# Substitutions in a minibinder against a malectin-like domain

The target was a malectin-like domain-containing protein from Brassicaceae.

Target sequence: MEWIPIKPDDQYCYYAHFAEIQDLQANETREFNVLWNGVQQSGPFIPRMRIIDTISSMSPQICSGGKCIFQLIRTNRSTLPPLLNALEVYTVVQFPTSETDESDVGAIKNIAATYALNRISWQGDPCVPQQFRWDGLNCNNTDMSMPPRITTLNLSSSGLTGTIAAAIQNLTQLETMQVLTF

Starting binder sequence: MRIEEDGDIVTVEVVDPAGNVYRVRFKRERISDDAIILTEVEARIIRRSSGRSLYGYFLNFYLIFDN

Computed backbone of the complex, before any changes:
């Protein structure tokens, strides 16, 4: 199992779940090693009958070489192929202690209402988590002990005309904006 | 747990290892006769963990072996 990291320095955790659900005969064995990016994480491992065992990364890790690889490799003693019941792969993200500044949230929602914007990406929190920030916004997240602030507003792709919304003045940390198309 | 489906898009609430709760949209794909993958296409945090972890764990994919 392999995948490409979204960013080269993203950290990942895995949780792999195993249970032997097959009634094994006396001459059958299932034994395999678990490898994460070519490094043995556990092994040799034998799934237990109808008992869920979870093997997980001990700490978040980057995936070197531009891809992440999870492998199960049977041992010479194994008469059966490896099994896997489920695999979870997480990207680790750092959170600020607060969500987006409440004044900025109020302003951006007013702007959305003023222009009748119906963007699919404009759900949840405008800045948090950063990989799902609202399209057309950038945020200042550099101090994780402080609420994020909206610093960029670009709505030029929405074909807006007329007057500039007054609520934009309430984005007091705005560094750049591009709202109207004439 | 709430599960909403719209074609191949499945929306669920997911609790990560730190206890954060997300609403996640997955693309559901059958990749073999015995395997389904759920690949994350969108997530929004809806509740931070009670311990106020400084880190979250975004589920990239969930691979399920069904028989």
């Amino acid at each position: 199992m392999e995948w490409i990291p979204i960013k080269p320095d993203d950290q990942y955790c895995y949780y792999a779940h195993f249970a032997e659900i097959q009634d094994l005969q006396a001459n059958e064995t299932r034994e395999f090693n678990v490898l994460w990016n070519g490094v043995q994480q556990s092994g040799p491992f034998i799934p237990r009958m109808r008992i869920i065992d979870t093997i997980s990364s001990m700490s978040p890790q980057i995936c070197s070489g531009g891809k992440c690889i999870f492998q199960l490799i049977r041992t010479n003693r194994s008469t059966l192929p490896p099994l896997l019941n489920a695999l979870e792969v997480y990207t680790v993200v750092q959170f600020p202690t607060s969500e987006t500044d409440e004044s900025d949230v109020g302003a951006i929602k007013n702007i959305a209402a003023t222009y009748a914007l119906n963007r699919i990406s404009w759900q949840g929190d405008p800045c948090v988590p950063q990989q799902f920030r609202w399209d057309g916004l950038n945020c200042n997240n550099t101090d994780m002990s402080m609420p994020p602030r909206i610093t960029t507003l670009n709505l030029s792709s929405s074909g807006l005309t007329g007057t500039i919304a007054a609520a934009i003045q309430n984005l007091t940390q705005l560094e750049t904006m591009q709202v109207l198309t004439f | 747990m709430r599960i909403e489906e719209d074609g191949d898009i499945v929306t669920v609430e997911v609790v990560d290892p730190a206890g954060n709760v997300y609403r996640v949209r997955f693309k559901r794909e059958r990749i073999s006769d015995d395997a389904i993958i759920l690949t994350e296409v969108e997530a929004r945090i809806i509740r931070r963990s009670s311990g106020r972890s400084l880190y979250g764990y975004f589920l990239n994919f969930y691979l399920i072996f069904d028989n």

All structures and binding effects here were computed rather than measured, so each is a prediction.

## Phenylalanine 58 to leucine

Changing the binder's phenylalanine 58 to leucine gave a variant that scored far above the start and became the baseline. In binder strand 5, the ring had contacted target Val93, Pro129, Gln131 and Phe132. Leucine gave these up but kept the backbone hydrogen bond to target Thr91. Binder Asn20 gained contact with target Phe95, while binder Asn60 lost a hydrogen bond to Thr91. The smaller side chain may have relieved crowding, though the contacts alone did not explain the gain.

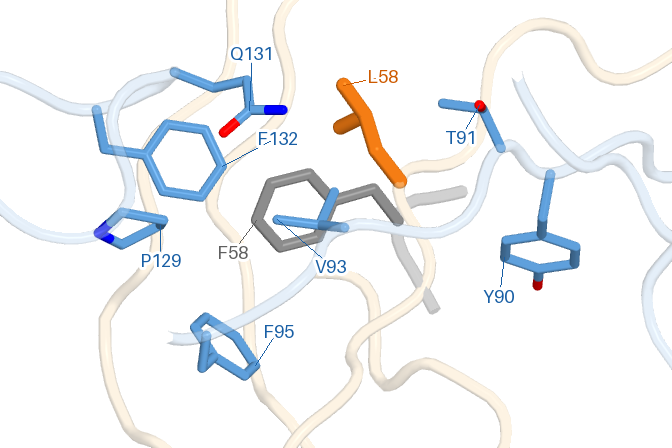
Phenylalanine 58 (gray) to leucine (orange), with target residues including Thr91, Val93, Pro129 and Phe132 in blue. Only one of the repeated predictions is pictured each time, with dashes for its possible hydrogen bonds; the description keeps to bonds found in a majority of the models.

## Glycine 56 to isoleucine

Substituting glycine 56 to isoleucine was predicted to be severely damaging. The glycine, in strand 5, had made a backbone hydrogen bond with target Val93, and the variant could not be placed reliably on the target. A branched side chain probably lacked room where there had been only a hydrogen.

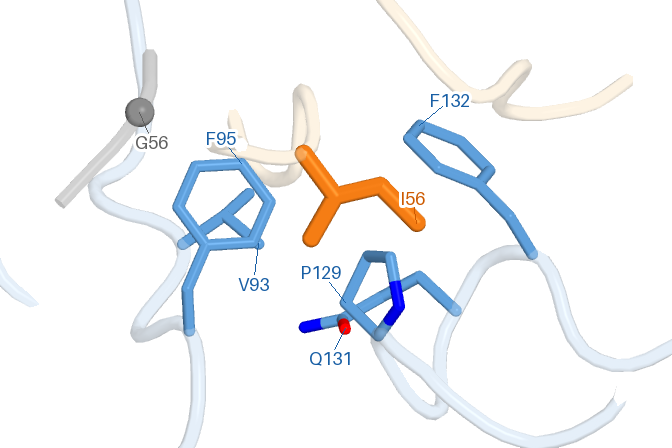
Glycine 56 to isoleucine, overlaid on the earlier pose, near target Val93, Phe95, Pro129 and Phe132.

## Isoleucine 64 to lysine

With isoleucine 64 changed to lysine, the design ranked far lower. This strand 5 residue had only grazed target Asn85, yet no dependable binding arrangement emerged. So slight a contact did not explain the result. Isoleucine favors β-strands and may have been supporting the binder's own structure.

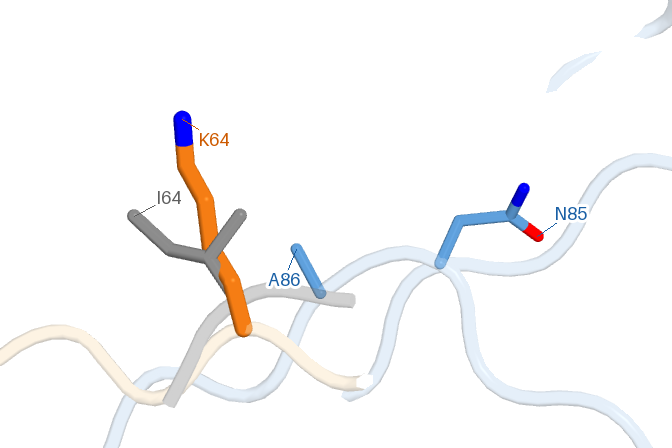
Isoleucine 64 to lysine, beside target Asn85 and Ala86.

## Tyrosine 22 to tryptophan

Changing tyrosine 22 to tryptophan was predicted to improve binding, and it joined Leu58 in the baseline. Both side chains reached from binder strand 3 to target Phe132. Since the partner stayed the same, the benefit may have come from the broader indole ring covering this nonpolar surface more fully.

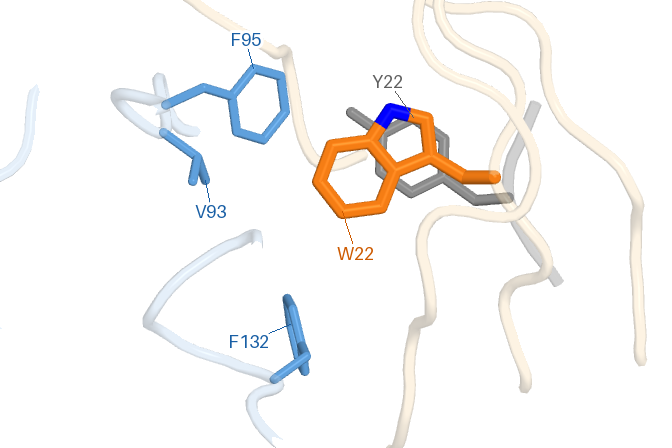
Tyrosine 22 to tryptophan, with target Val93, Phe95 and Phe132.

## Leucine 63 to glutamate

The variant taking leucine 63 to glutamate scored below the baseline. Either residue, in strand 5, made a backbone hydrogen bond with target Leu87, so no lost contact accounted for the drop. A carboxylate may have been poorly suited to the nonpolar neighborhood of target Met1 and Leu87.

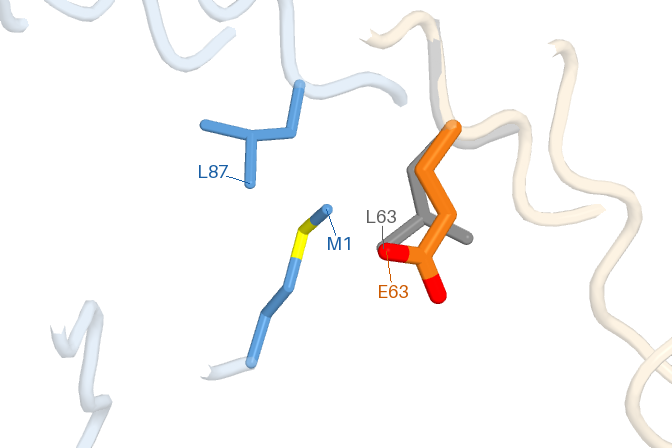
Leucine 63 to glutamate, near target Met1 and Leu87.

## Leucine 59 to proline

Substituting leucine 59 to proline was predicted to be advantageous and was carried forward. Proline kept the contact with target Tyr90 but not with Glu88. Further along strand 5, binder Asn60 and Phe61 gained packing against target Val89 and Leu87, respectively, and binder Tyr62 formed a hydrogen bond to target Tyr90. In exchange, Asn60 lost its bond to the target's Thr91 backbone, and Tyr62 left target Ala86.

Proline often disrupts strands because it lacks an amide hydrogen. Here, leucine had made no backbone bond to the target, and the rigid ring may have settled its neighbors into a better fit.

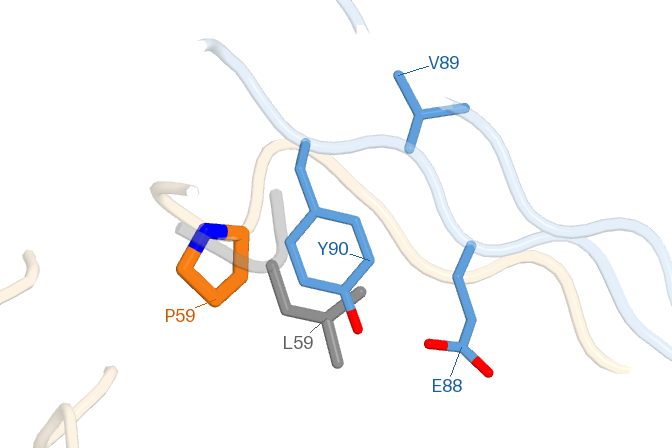
Leucine 59 to proline, alongside target Glu88, Val89 and Tyr90.

## Leucine 54 to asparagine

Changing leucine 54 to asparagine left the ranking about level, so the baseline stood. This binder loop residue lost its contact with target Thr97 but retained the backbone hydrogen bond to target Phe95, suggesting that leucine's nonpolar packing contributed little.

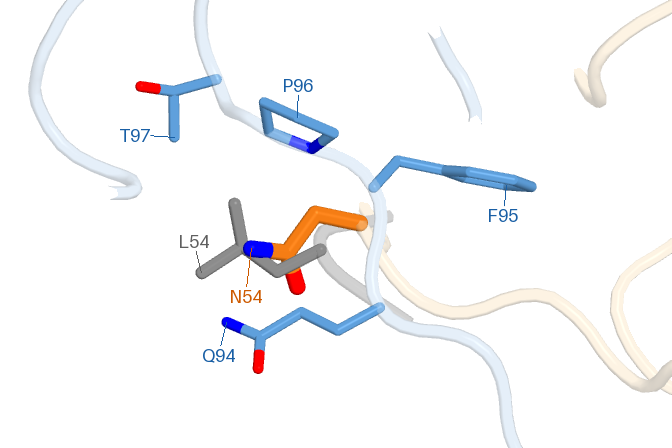
Leucine 54 to asparagine, with target Gln94 through Thr97.

## Glycine 56 to phenylalanine

The change of glycine 56 to phenylalanine was predicted to impair binding greatly. The backbone bond to target Val93 survived, and the ring reached target Phe95, Pro129 and Phe132. However, binder Trp22 lost contact with Val93, and binder Ile45 with Phe95 and Pro129. The ring apparently displaced existing packing. Together with the isoleucine variant, this suggested that the site had no space for bulk.

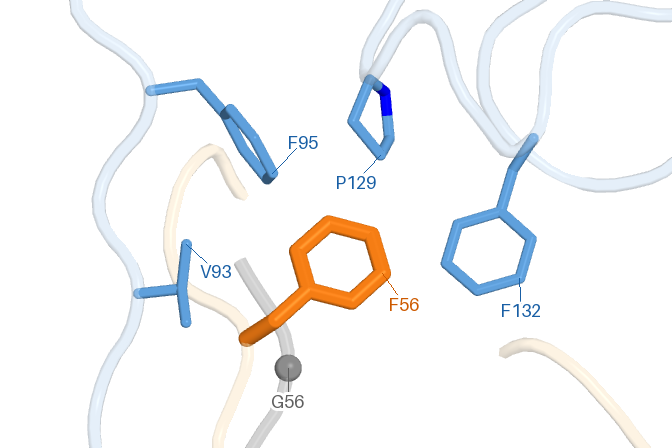
Glycine 56 to phenylalanine, with the old binder overlaid on the new pose, near target Val93, Phe95, Pro129 and Phe132.

## Tyrosine 57 to arginine

Taking tyrosine 57 to arginine produced a variant that scored far below the baseline. The strand 5 tyrosine had rested against target Cys13, Tyr90 and Val92, whereas arginine retained only Tyr90. The binder shifted, and its Arg44, Ile45 and Leu54 separated from target Phe132, Pro129 and Thr97, respectively. A flexible, charged chain was probably a poor replacement for a ring on this largely nonpolar patch.

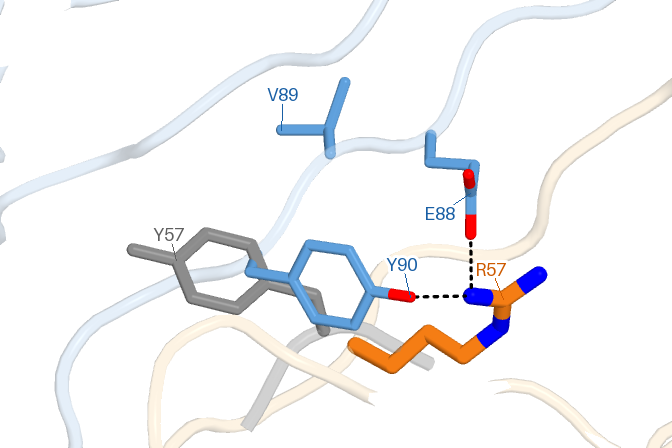
Tyrosine 57 to arginine, with the old binder overlaid on the new pose, beside target Glu88, Val89 and Tyr90.

## Leucine 54 to lysine

Substituting leucine 54 to lysine was predicted to be tolerated, without displacing the baseline. Lysine touched target Gln94 instead of Thr97 and preserved the backbone bond to Phe95, while binder Arg44 lost its packing against target Phe132. The loop evidently accommodated a positive charge.

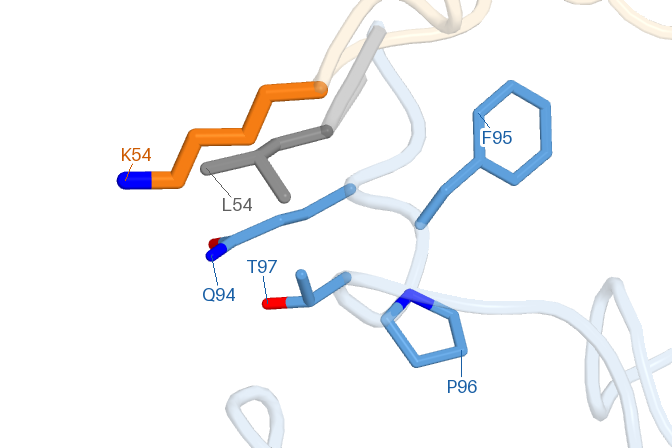
Leucine 54 to lysine, near target Gln94, Phe95 and Thr97.

## Isoleucine 46 to valine

Shortening isoleucine 46 to valine made no clear difference to the ranking and was not retained. This strand 4 position lost its contact with target Gln123. Packing of binder Arg44 against target Phe132 and binder Leu54 against target Thr97 also disappeared, implying that these contacts mattered little.

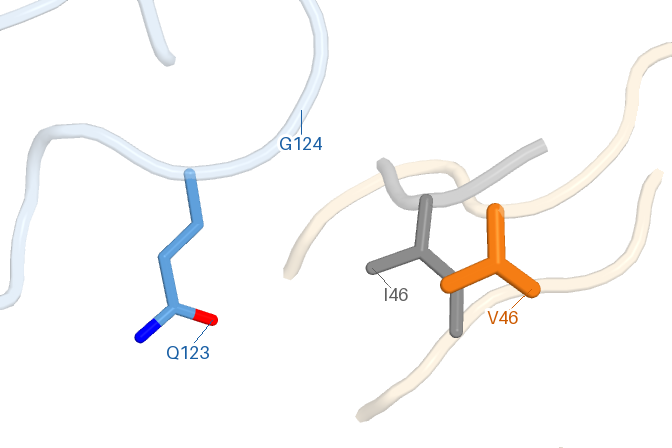
Isoleucine 46 to valine, beside target Gln123 and Gly124.

## Tyrosine 62 to valine

With tyrosine 62 changed to valine, the variant scored about level with the baseline, which stayed in place. Valine, in strand 5, still touched target Glu88 but lost both packing and hydrogen bonding to target Tyr90. Binder Leu58 and Leu63 gained contact with target Val93 and Met1, while binder Ile45 and Leu54 left target Pro129 and Thr97. The gains, or valine's preference for strands, may have offset the losses.

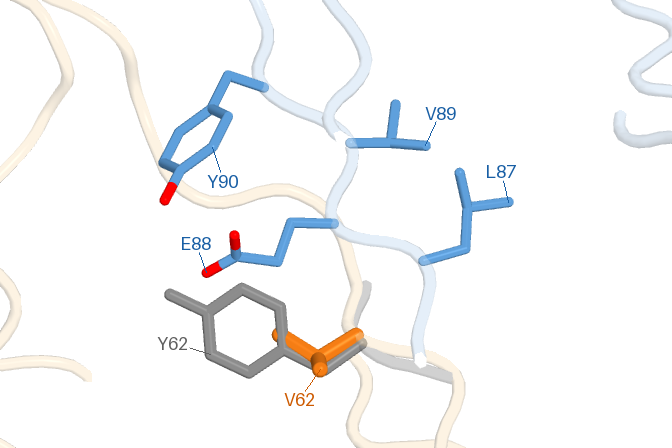
Tyrosine 62 to valine, with target Leu87 through Tyr90.

## Arginine 48 to phenylalanine

Changing arginine 48 to phenylalanine was predicted to be neutral and was not adopted. The loop arginine had touched target Phe95 and hydrogen-bonded to the target's Pro96 backbone. Phenylalanine kept Phe95 and traded that bond for contacts with target Glu99, Asp125 and Val128, while binder Trp22 lost target Val93. The wider contact brought no advantage, perhaps because acidic partners offered little to a nonpolar ring.

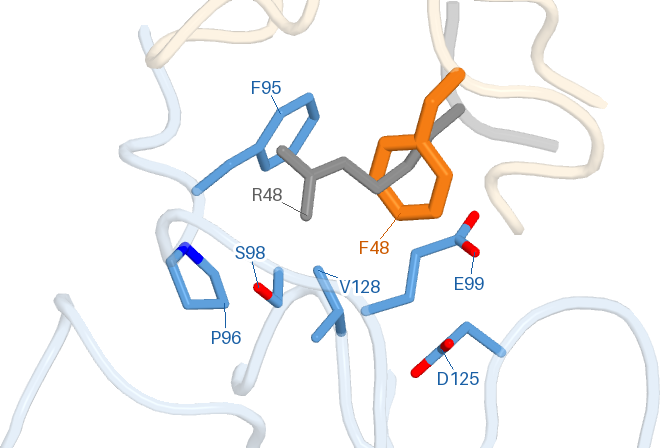
Arginine 48 to phenylalanine, among target Phe95, Pro96, Glu99, Asp125 and Val128.

## Alanine 43 to isoleucine

Enlarging alanine 43 to isoleucine left the design ranked much lower. The alanine's methyl group, on strand 4, had sat against target Phe132, and modeling yielded no trustworthy complex for the variant. Since both residues are nonpolar, size and branching were the likely problem.

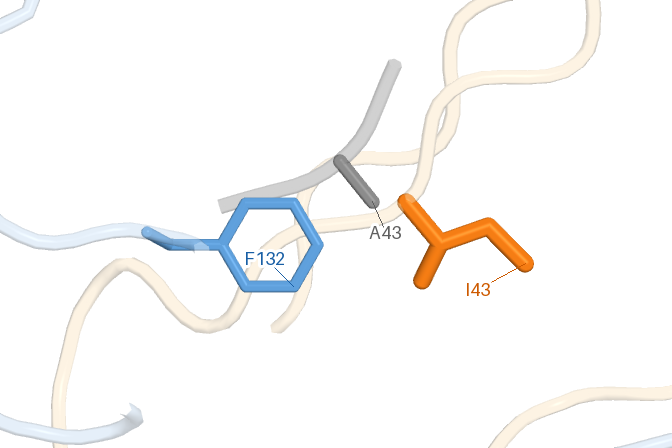
Alanine 43 to isoleucine, overlaid on the earlier pose, beside target Phe132.

## Serine 53 to threonine

The substitution of serine 53 to threonine ranked about equally, and serine stayed. With its extra methyl group, this loop residue made fuller contact with target Phe95, which serine had only brushed. Binder Leu58 gained target Val93, but binder Arg44, Ile45 and Leu54 lost packing against target Phe132, Pro129 and Thr97. Contact seemed to be redistributed without net benefit.

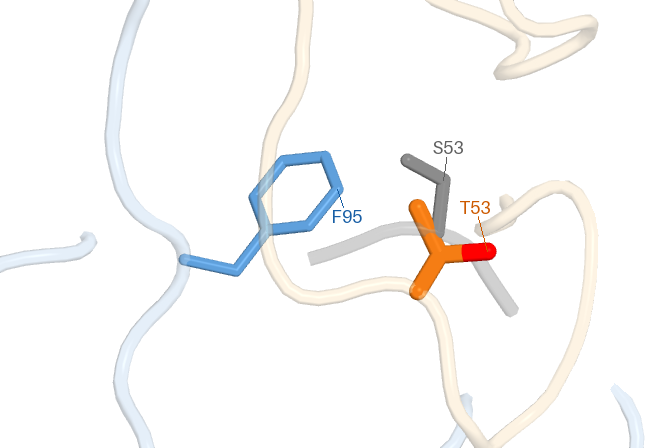
Serine 53 to threonine, next to target Phe95.

## Leucine 54 to arginine

Changing leucine 54 to arginine was predicted to be tolerated, leaving the baseline unchanged. Contact with target Thr97 vanished, while the backbone bond to target Phe95 persisted. As asparagine and lysine had fared similarly, this loop position appeared to contribute mainly through its backbone.

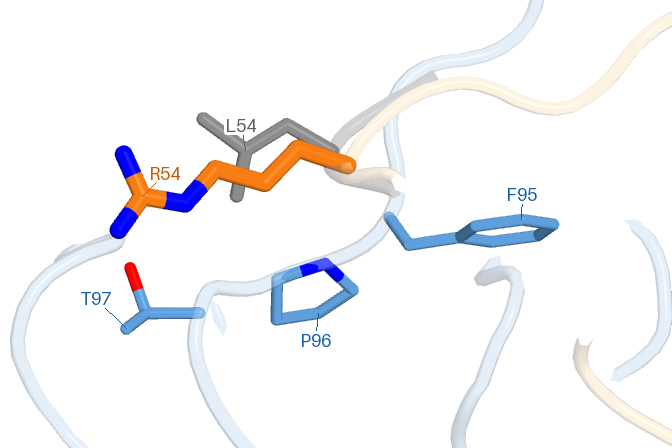
Leucine 54 to arginine, with target Phe95, Pro96 and Thr97.

## Arginine 44 to glutamate

The charge reversal of arginine 44 to glutamate scored on a par with the baseline and was not kept. From strand 4, arginine had hydrogen-bonded to the backbones of target Ser121 and Phe132 and leaned against the latter. Glutamate made no lasting target contact. Binder Leu58 gained target Val93, and binder Ile45 lost target Pro129. Arginine's bonds may have offered little over bonds to water.

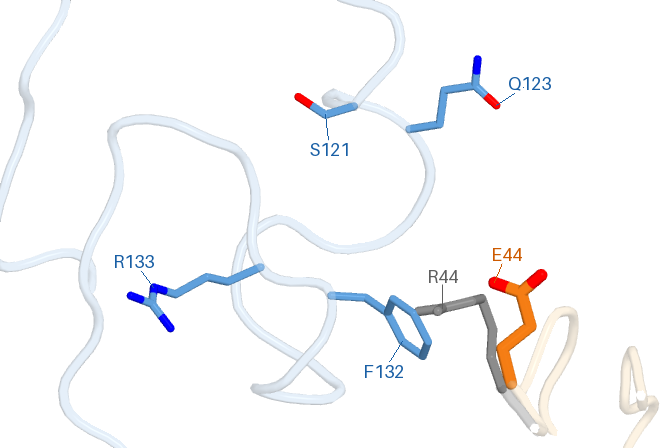
Arginine 44 to glutamate, near target Ser121, Gln123, Phe132 and Arg133.

## Proline 17 to phenylalanine

Substituting proline 17 to phenylalanine had no clear predicted effect on binding, so proline remained. In this binder loop, proline had touched target Tyr15 and Tyr90, whereas phenylalanine touched only Tyr15. Placing an aromatic ring beside tyrosines was apparently not enough to improve the fit.

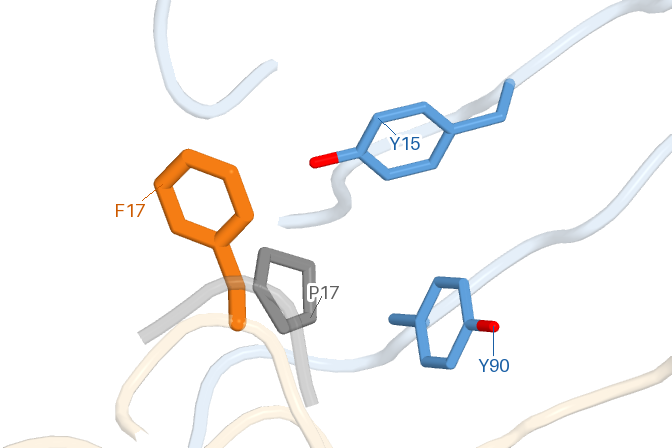
Proline 17 to phenylalanine, with target Tyr15 and Tyr90.

## The resulting design

The best design combined phenylalanine 58 to leucine, tyrosine 22 to tryptophan and leucine 59 to proline. It ranked far higher than the start, and its interface was predicted with confidence.

Final binder sequence: MRIEEDGDIVTVEVVDPAGNVWRVRFKRERISDDAIILTEVEARIIRRSSGRSLYGYLPNFYLIFDN

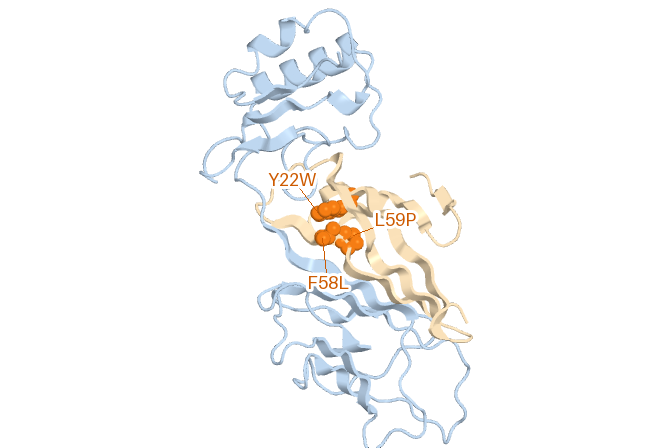
The final complex, with the target pale blue, the binder pale orange and side chains differing from the start as orange spheres.

## What this target wants from a binder

The predictions favored a binder whose residues 54 to 65 ran alongside the target, forming backbone hydrogen bonds with target Asn85, Leu87, Val89, Thr91, Val93 and Phe95. Along this stretch they preferred glycine at 56, an aromatic ring at 57, leucine over phenylalanine at 58, proline over leucine at 59, and nonpolar residues at 63 and 64. Binder Tyr55, Asn60, Phe61 and Phe65 also lined the interface but were never varied.

Around target Val93, Phe95 and Phe132, the models favored nonpolar groups sized to the available space: a broad tryptophan at binder position 22, which reached all of them in the final complex, and a small alanine at 43 against Phe132. Binder positions 17, 44, 46, 48, 53, 54 and 62 tolerated the individual substitutions tried.

The predictions argued against bulk at binder positions 43 and 56, and against the charged replacements tried at 57, 63 and 64. Preserving strand pairing and avoiding crowding appeared to matter more than adding contacts.